Side-chain replacements in an antibody Fv directed at the sulfurtransferase TusA

The starting design is an antibody Fv modelled against a mostly helical face of TusA, a sulfurtransferase from Pseudomonadota. All structures and outcomes described here are computed predictions, and none has been tested in the laboratory.

Target: MSTTTPGDGADFWDAGGMGCGELILKLRKHLKRMPGQVMRVVAHDAGAIHDIPAFCRMTRNELERYEPETHTFWIRSRLDW

Starting design: VH: QVQLQESGPGLVAPSQSLSITCTVSGFSLSSAVINWVRQPPGKGLEWLGMIFFDDETYYNSALKSRLSISKDNSKSQVFLKMNSLHTDDTARYYCARNLFLRMAYWGQGTTLTVSS VL: DIVLTQSPASLSASVGETVTITCRASGNIYRDLAWYQQKQGKSPQLLVYYASSLVDGVPSRFSGSGSGTQYSLKINSLQPDDFGSYYCQHNYRGTVTFGGGTKLEIK

Here is the predicted structure of the unmutated complex.
């Protein structure tokens, strides 16, 4: 389902209940292919609320927005992959 | 089931290079992040670097000019190479697998002594 | 880079006592802090992640707490098996940082 987001060209990914190991692997792969662009990720794994922001800080990607009610994260991919 | 085991030369002369191998089992390196950590005798833990599942590497900035981390997924091996050894590099060297950003699984470590 | 400062560097305590080890970060680490235990002659073992979550099998007498720049590991009712060294750890912008460690010795 498409939503209105900041950041033109956003890609959307519903990760469902995917666990943190696989989630982070695939998130990194997606972000690498879209430098400078925003990905919208839905993630229901209980650890995602901690792991996704920590991943962004570690890997120098930017968590621009988080909506807890929809489990949705907006992540701007870094330019220098 | 998850296991990591370090192997290295044990004793190396100063100015030479170190090569240590971490052999893993119970998981695939194509989905893992592996760290190298060392501990000089009687001292604390020092992170050396890590390699992500997509081969991107990160290094301790103080040691970066001397370090190289690589891996071979098909052999389940991660390699640490360190050049221009000093006696200060004497330590126990560990490899460790992340569970996300925390090192949940550790090898037993292998001791390197740098001595003439 | 984030610097982690542990205190005390060493601590003597008796079985049955309660001790607290601290880890201070040079900037906000958003509770992304792990604690490790290392017994003499052994590899480190993860005890706590995300500041306060205990790894399965870690006794409930261990507890982690903190936010922002100040974090603690508390050990209630010390047992002989608890003596060893403790390290905090954080990840930030491609760097992994350990605290200097706290050696916990039997009195």
């Amino acid at each position: 389902m498409s939503t209105t987001t900041p950041g033109d060209g956003a890609d959307f990914w519903d990760a469902g209940g995917m666990g943190c190991g696989e989630l982070i692997l695939k998130l990194r792969k997606h972000l690498k292919r879209m430098p400078g662009q925003v990905m919208r990720v839905v993630a229901h794994d209980a650890g995602a609320i901690h792991d996704i922001p920590a991943f962004c800080r570690m890997t120098r990607n930017e968590l621009e927005r988080y909506e807890p009610e929809t489990h949705t994260f907006w992540i701007r991919s870094r330019l220098d992959w | 089931q998850v296991q990591l085991q370090e192997s290295g030369p044990g004793l190396v002369a100063p100015s030479q290079s170190l090569s240590i191998t971490c052999t893993v089992s119970g998981f695939s390196l194509s989905s893992a992040v592996i760290n190298w950590v060392r501990q000089p005798p009687g001292k604390g833990l020092e992170w050396l670097g890590m390699i992500f599942f997509d081969d991107e590497t990160y290094y301790n900035s103080a040691l970066k000019s001397r370090l190289s981390i690589s891996k071979d997924n098909s052999k389940s091996q991660v390699f640490l190479k360190m050049n221009s050894l000093h006696t200060d590099d004497t330590a126990r060297y560990y490899c460790a697998r992340n569970l996300f950003l925390r090192m949940a699984y550790w090898g037993q470590g292998t001791t390197l002594t740098v001595s003439s | 880079d984030i610097v982690l400062t542990q205190s005390p560097a060493s601590l003597s305590a008796s079985v049955g006592e309660t001790v607290t080890i601290t880890c201070r970060a040079s900037g906000n680490i958003y509770r992304d802090l792990a604690w490790y235990q290392q017994k003499q002659g052994k590899s480190p073992q993860l005890l706590v992640y995300y500041a306060s979550s205990l790894v399965d099998g870690v006794p409930s007498r261990f507890s982690g707490s903190g936010s922002g720049t100040q974090y603690s590991l508390k050990i209630n009712s010390l047992q002989p098996d608890d003596f060893g060294s403790y390290y905090c750890q954080h990840n930030y912008r491609g760097t992994v940082t350990f605290g200097g460690g706290t050696k916990l010795e039997i009195k």

Numbering is sequential along each chain. Antibody residues carry the prefix H: (heavy) or L: (light), and unprefixed residues belong to the target.

At the start, CDR-H2 lies across Leu25 and Arg28, with its acidic side chains paired with Arg28, Lys32 and Arg78. CDR-H3 rests on a largely nonpolar patch comprising Ile24, Ala54, Phe55 and Met58. The light chain meets His50 and Arg57, and CDR-L3 forms backbone hydrogen bonds with Arg57 and Met58. Each design is made from, and compared with, the working design, meaning the best one so far.

Design 1. H:Glu56Ser replaces a CDR-H2 glutamate that forms salt bridges with Arg28 and Arg78. Predicted binding is much weaker, and the starting design is retained. The model cannot place the variant reliably on the target. A short, neutral serine probably leaves this basic patch without a charge partner it needs.

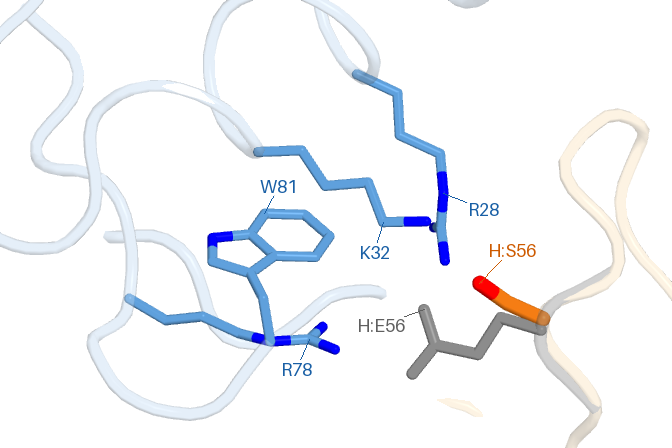
H:Glu56Ser, laid onto the earlier pose near Arg28, Lys32, Arg78 and Trp81, with the old side chain gray, the new one orange and target residues blue. Dashes in these pictures mark polar contacts in a single prediction; the text follows the consensus of the predictions, so the two can differ.

Design 2. H:Ser30Phe + L:Arg93His alters a CDR-H1 serine that grazes Leu25 and a CDR-L3 arginine that lies against the like-charged Arg60 while hydrogen bonding to the Arg57 backbone. Computed binding is essentially unchanged, and neither replacement is kept. H:Phe30 still only grazes Leu25. L:His93 preserves the backbone bond and the Arg60 contact, and removing the close pair of positive charges brings no evident gain in this combination.

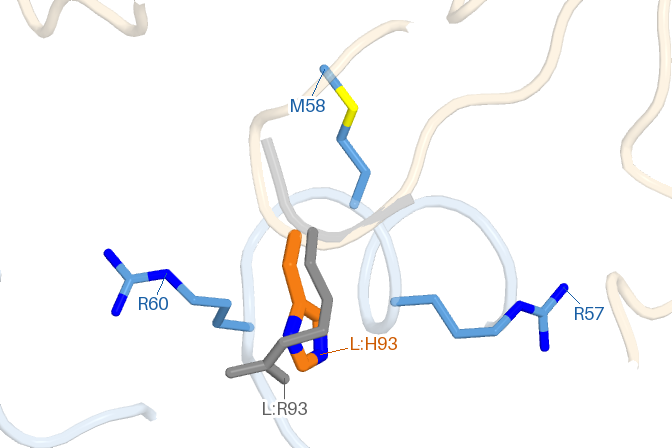
L:Arg93His beside Arg57, Met58 and Arg60.

Design 3. H:Glu56Asp + H:Phe100Gly shortens the acid paired with Arg28 and Arg78 and removes a CDR-H3 ring that contacts Ile24, Asp51, Ala54 and Phe55. Predicted binding is stronger, and this becomes the working design. H:Asp56 pairs with Arg28 and Lys32, while H:Gly100 just brushes Cys20, Gly21 and Ile24. H:Phe53 gains Lys29, but packing is lost between H:Phe52 and Thr59, H:Asp54 and Arg28, and H:Leu101 and Met58. Removing the ring may let the loops settle differently while the negative charge is preserved, although neither replacement can be credited alone.

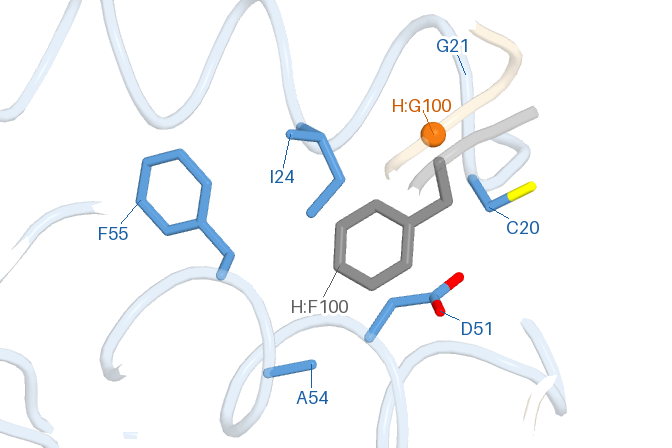
H:Phe100Gly with Cys20, Gly21, Ile24, Asp51, Ala54 and Phe55.

Design 4. H:Phe52Val changes the CDR-H2 ring that lies against Arg28. Computed binding drops sharply, so the replacement is discarded. No dependable complex is obtained. A flat aromatic face suits the long side chain and guanidinium group of arginine, and a small, branched valine probably cannot offer the same support.

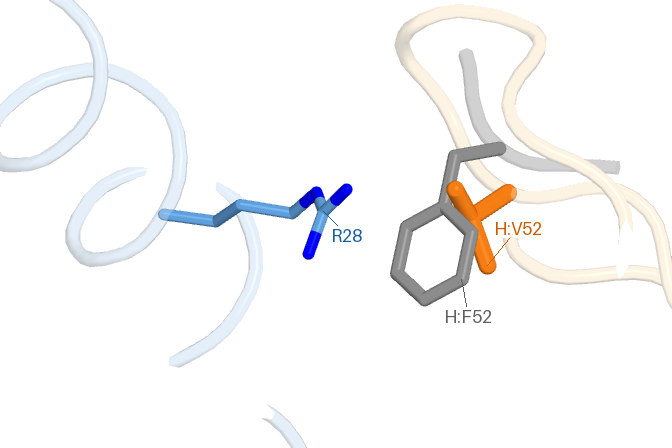
H:Phe52Val next to Arg28.

Design 5. L:Tyr92Arg replaces a CDR-L3 tyrosine in marginal contact with Arg57 and Met58. By the score the variant is far inferior, and the working design stands. Its position on the target is uncertain. The new positive charge may be repelled by Arg57, or the tyrosine may help shape the loop that bonds to the target backbone.

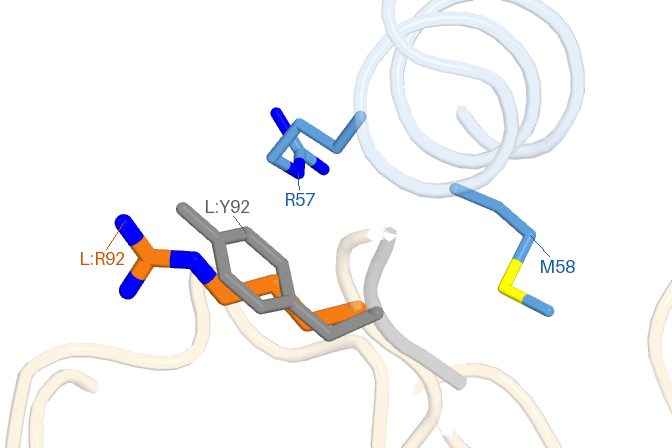
L:Tyr92Arg near Arg57 and Met58.

Design 6. H:Tyr58Trp enlarges a CDR-H2 ring that only skims Arg28 and Arg78. Computed binding goes up, and the replacement is carried forward. The tryptophan rests on Met58 and Thr59, while H:Asp56 gives up its salt bridge with Lys32. The larger indole appears to cover surface at the helix end that tyrosine left unused, outweighing the lost charge pair.

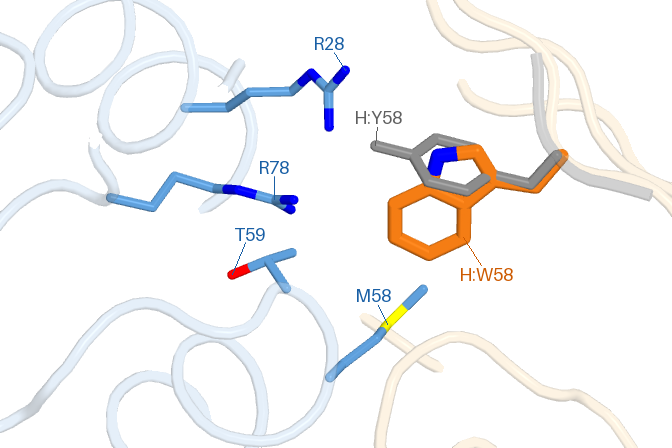
H:Tyr58Trp with Arg28, Met58, Thr59 and Arg78.

Design 7. H:Gly100Arg + L:Asp32Asn changes a glycine now close to Cys20 and Gly21 and a CDR-L1 aspartate that touches Ala54 and forms a salt bridge with Arg57. Predicted binding is far weaker, and both are dropped. The model finds no convincing placement. Asparagine cannot balance the charge of Arg57, and arginine may crowd CDR-H3, so either could be responsible.

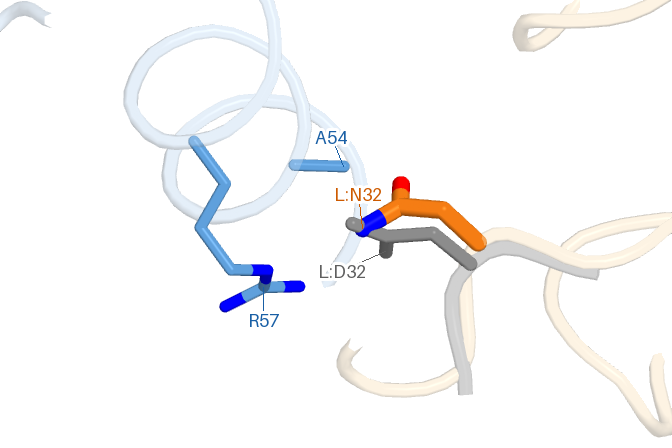
L:Asp32Asn, laid onto the earlier pose beside Ala54 and Arg57.

Design 8. L:Tyr30Phe + L:Asp32Leu alters two CDR-L1 partners of Arg57, the tyrosine lying against it and the aspartate that pairs with it and touches Ala54. The result is markedly inferior by the score and is not kept. The binding arrangement is unresolved. Phenylalanine retains the ring, so exchanging the acid for a nonpolar leucine seems the likelier cause, though the effects are not separated.

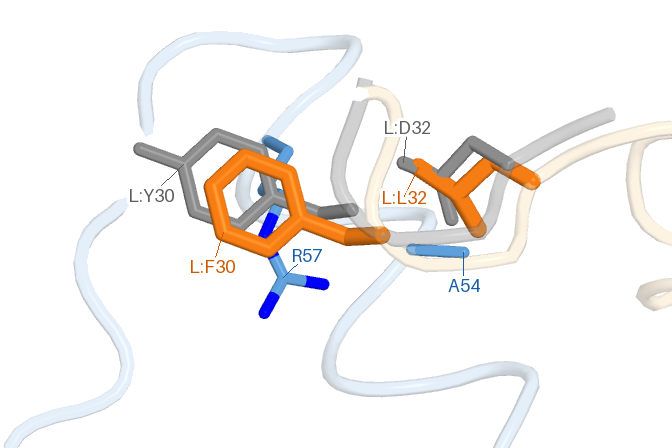
L:Tyr30Phe + L:Asp32Leu with Ala54 and Arg57.

Design 9. H:Ala104Gly removes a methyl group from a CDR-H3 position with no lasting target contact. Computed binding goes down, and the alanine stays. The glycine also makes no steady contact, but a salt bridge that H:Arg102 forms with Asp51 in the working design disappears. Greater flexibility at the base of the loop may unsettle that arginine.

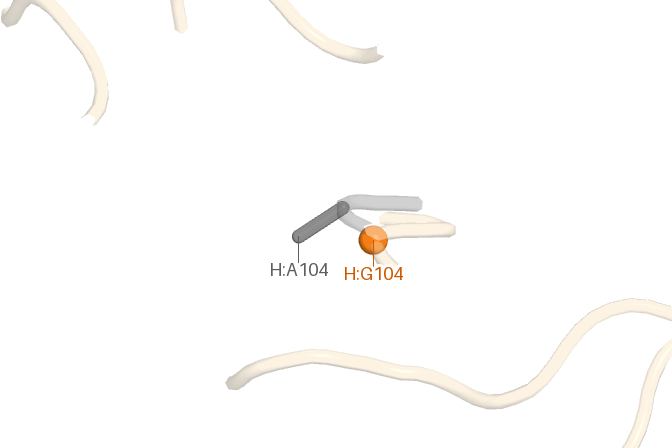
H:Ala104Gly, with no target residue close enough to be drawn.

Design 10. L:Asn91Asp places a negative charge at a CDR-L3 position that contacts Met58. The variant is superior by the score and becomes the working design. Aspartate keeps the same contact and adds none, so the contacts do not explain the gain. A longer-range attraction to the basic region around Arg57 is one possibility.

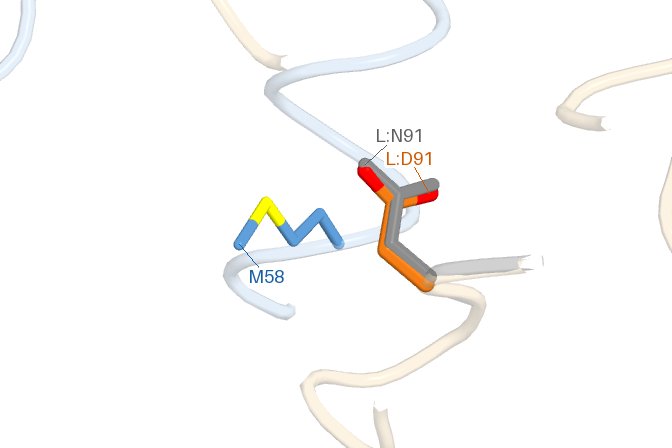
L:Asn91Asp against Met58.

Design 11. H:Phe52Tyr + H:Asp54Ser adds a hydroxyl to the ring on Arg28 and replaces the aspartate paired with Arg28 and Lys32. Predicted binding is greatly weakened, and the pair is rejected. No trustworthy pose emerges. Losing an acid from this patch recalls design 1 and is a plausible cause, but the added hydroxyl may also fit poorly.

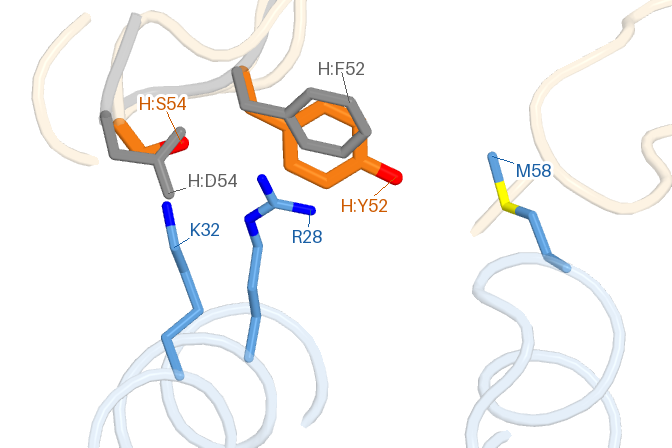
H:Phe52Tyr + H:Asp54Ser, laid onto the earlier pose near Arg28, Lys32 and Met58.

Design 12. H:Met50Leu + H:Met103Ile replaces a CDR-H2 methionine that touches Met58 and a CDR-H3 methionine with no steady target contact. Computed binding rises, and both enter the working design. Neither new side chain holds a lasting contact with the target. However, L:Tyr50 gains contacts with Asp51 and Ala54, including a hydrogen bond to Asp51, while L:Arg93 loses a backbone hydrogen bond to Arg60. The branched side chains may act indirectly by adjusting how the loops sit, and their separate contributions are unknown.

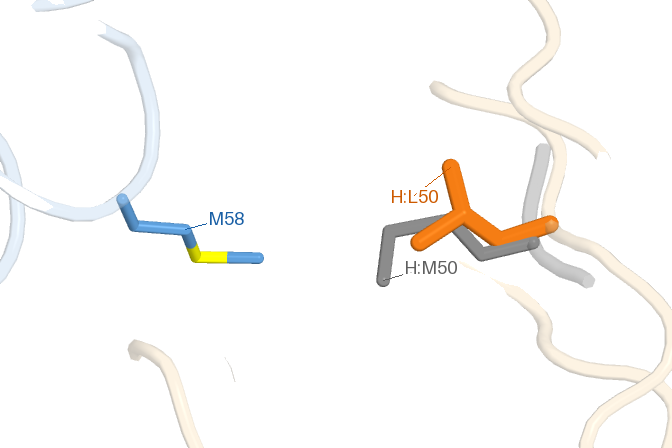
H:Met50Leu near Met58.

Design 13. H:Leu101Lys changes the CDR-H3 leucine that now rests on Ile24, Ala54 and Phe55. Predicted binding becomes much weaker, so leucine is retained. The model cannot settle on a complex. This patch is hydrophobic, and burying a charged amino group against it would probably be costly.

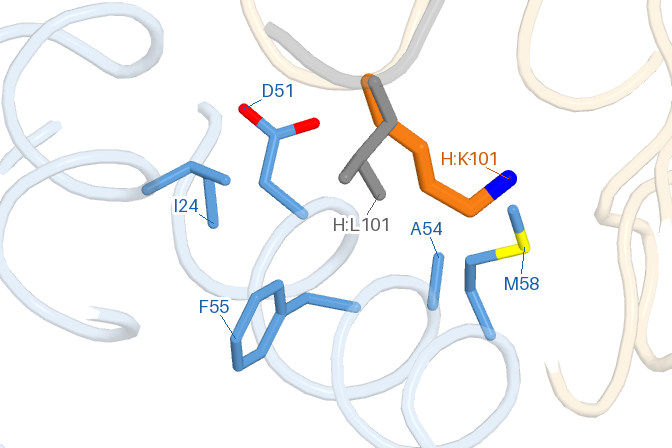
H:Leu101Lys among Ile24, Asp51, Ala54, Phe55 and Met58.

Design 14. L:Asp32Tyr substitutes an aromatic ring for the aspartate that touches Ala54 and pairs with Arg57. Computed binding falls steeply, and the working design is unchanged. The variant has no well-defined placement. With this position changed alone, the result suggests that a small acid suits the site, since tyrosine both removes the charge and adds bulk beside the helix.

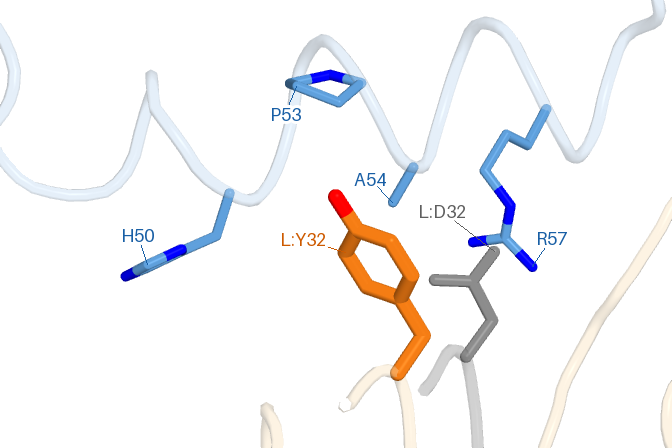
L:Asp32Tyr with His50, Pro53, Ala54 and Arg57.

Design 15. L:Tyr30Asn + L:Arg93Asp replaces the ring against Arg57 and the arginine that contacts Arg60 and bonds to the Arg57 backbone. This design is far inferior by the score and is set aside. Its pose cannot be assigned reliably, even though an acid near Arg60 looks favorable in principle. Histidine is tolerated at L:93 in design 2, which points tentatively to loss of the L:Tyr30 ring, but aspartate could also disturb CDR-L3.

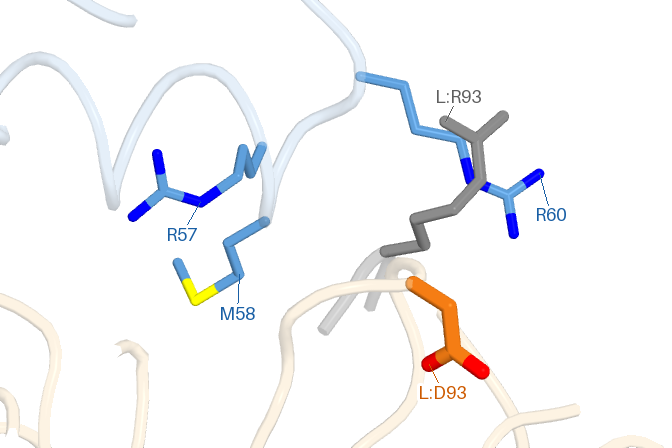
L:Arg93Asp near Arg57, Met58 and Arg60.

Design 16. H:Phe52Met + L:Asp32Glu exchanges the ring on Arg28 for a flexible chain and lengthens the acid that contacts Ala54 and Arg57. Predicted binding is substantially weaker, and neither is adopted. H:Met52 still touches Arg28, and L:Glu32 keeps Ala54 and the salt bridge while also lying against Arg57. L:Arg93 regains its backbone bond to Arg60, but L:Tyr50 no longer rests on Asp51 and Ala54, nor L:Tyr92 on Arg57. The longer acid may displace its neighbors, or methionine may be a poor substitute for the ring.

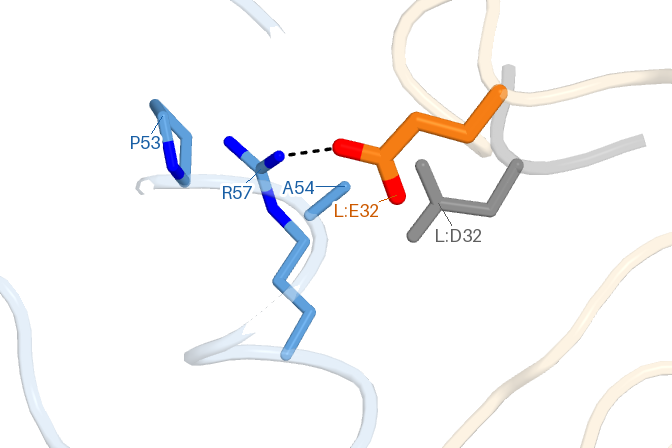
L:Asp32Glu with Pro53, Ala54 and Arg57.

Design 17. L:Tyr50Phe removes the hydroxyl from a CDR-L2 tyrosine that contacts His50, Asp51 and Ala54 and hydrogen bonds to Asp51. Computed binding stays about level, and the tyrosine remains. Phenylalanine retains only His50, while the backbone bond from L:Arg93 to Arg60 returns. The hydroxyl's interaction therefore seems either modest in value or offset by that bond.

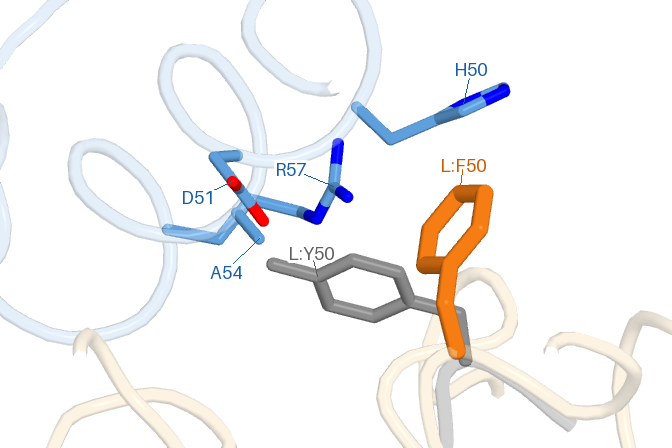
L:Tyr50Phe with His50, Asp51, Ala54 and Arg57.

Design 18. H:Ser31Leu + L:Tyr30Gly enlarges a CDR-H1 serine at the edge of Leu25 and removes the ring against Arg57. Computed binding goes down sharply, and the pair is not kept. H:Leu31 remains in only glancing contact with Leu25, and L:Gly30 makes no steady contact, although L:Arg93 again bonds to Arg60. Uncovering Arg57 is the likelier cause, consistent with design 15, but L:Tyr30 is never changed alone.

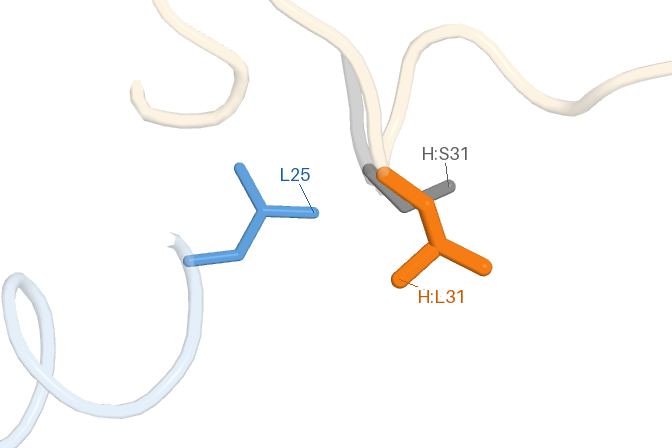
H:Ser31Leu next to Leu25.

The best design overall is design 12, which carries H:Met50Leu + H:Glu56Asp + H:Tyr58Trp + H:Phe100Gly + H:Met103Ile + L:Asn91Asp. Its predicted binding is far stronger than that of the starting design, and its interface is modelled with confidence.

Final design: VH: QVQLQESGPGLVAPSQSLSITCTVSGFSLSSAVINWVRQPPGKGLEWLGLIFFDDDTWYNSALKSRLSISKDNSKSQVFLKMNSLHTDDTARYYCARNLGLRIAYWGQGTTLTVSS VL: DIVLTQSPASLSASVGETVTITCRASGNIYRDLAWYQQKQGKSPQLLVYYASSLVDGVPSRFSGSGSGTQYSLKINSLQPDDFGSYYCQHDYRGTVTFGGGTKLEIK

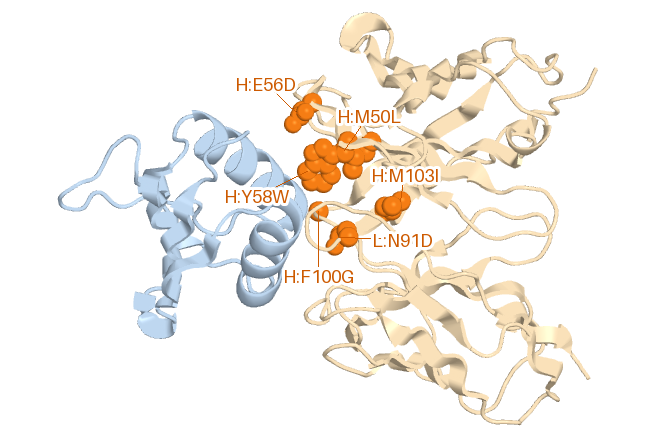
The whole final complex, with the target pale blue, the binder pale orange and the side chains that differ from the start as orange spheres.

The predictions favor a binder that meets each of the target's two central arginines with both acidic and aromatic side chains. At Arg28, these are H:Asp54, which also reaches Lys32, and H:Asp56, together with H:Phe52 and H:Phe53. At Arg57, they are the short L:Asp32 with L:Tyr30 and L:Tyr92, supported by CDR-L3 backbone bonds to Arg57 and Met58. Some of these preferences rest only on paired replacements.

Between the arginines, the modelled interface favors a nonpolar H:Leu101 on Ile24, Ala54 and Phe55, a large H:Trp58 on Met58 and Thr59, and aspartate over asparagine at L:91. H:Arg102 pairs with Asp51, apparently helped by alanine at H:104. Position H:100 needs no large side chain, and the hydroxyl of L:Tyr50 appears optional.

The predictions argue against neutralizing the acids facing Arg28 and Arg57, removing the rings around them, placing a positive charge at H:101 or L:92, and introducing glycine at H:104.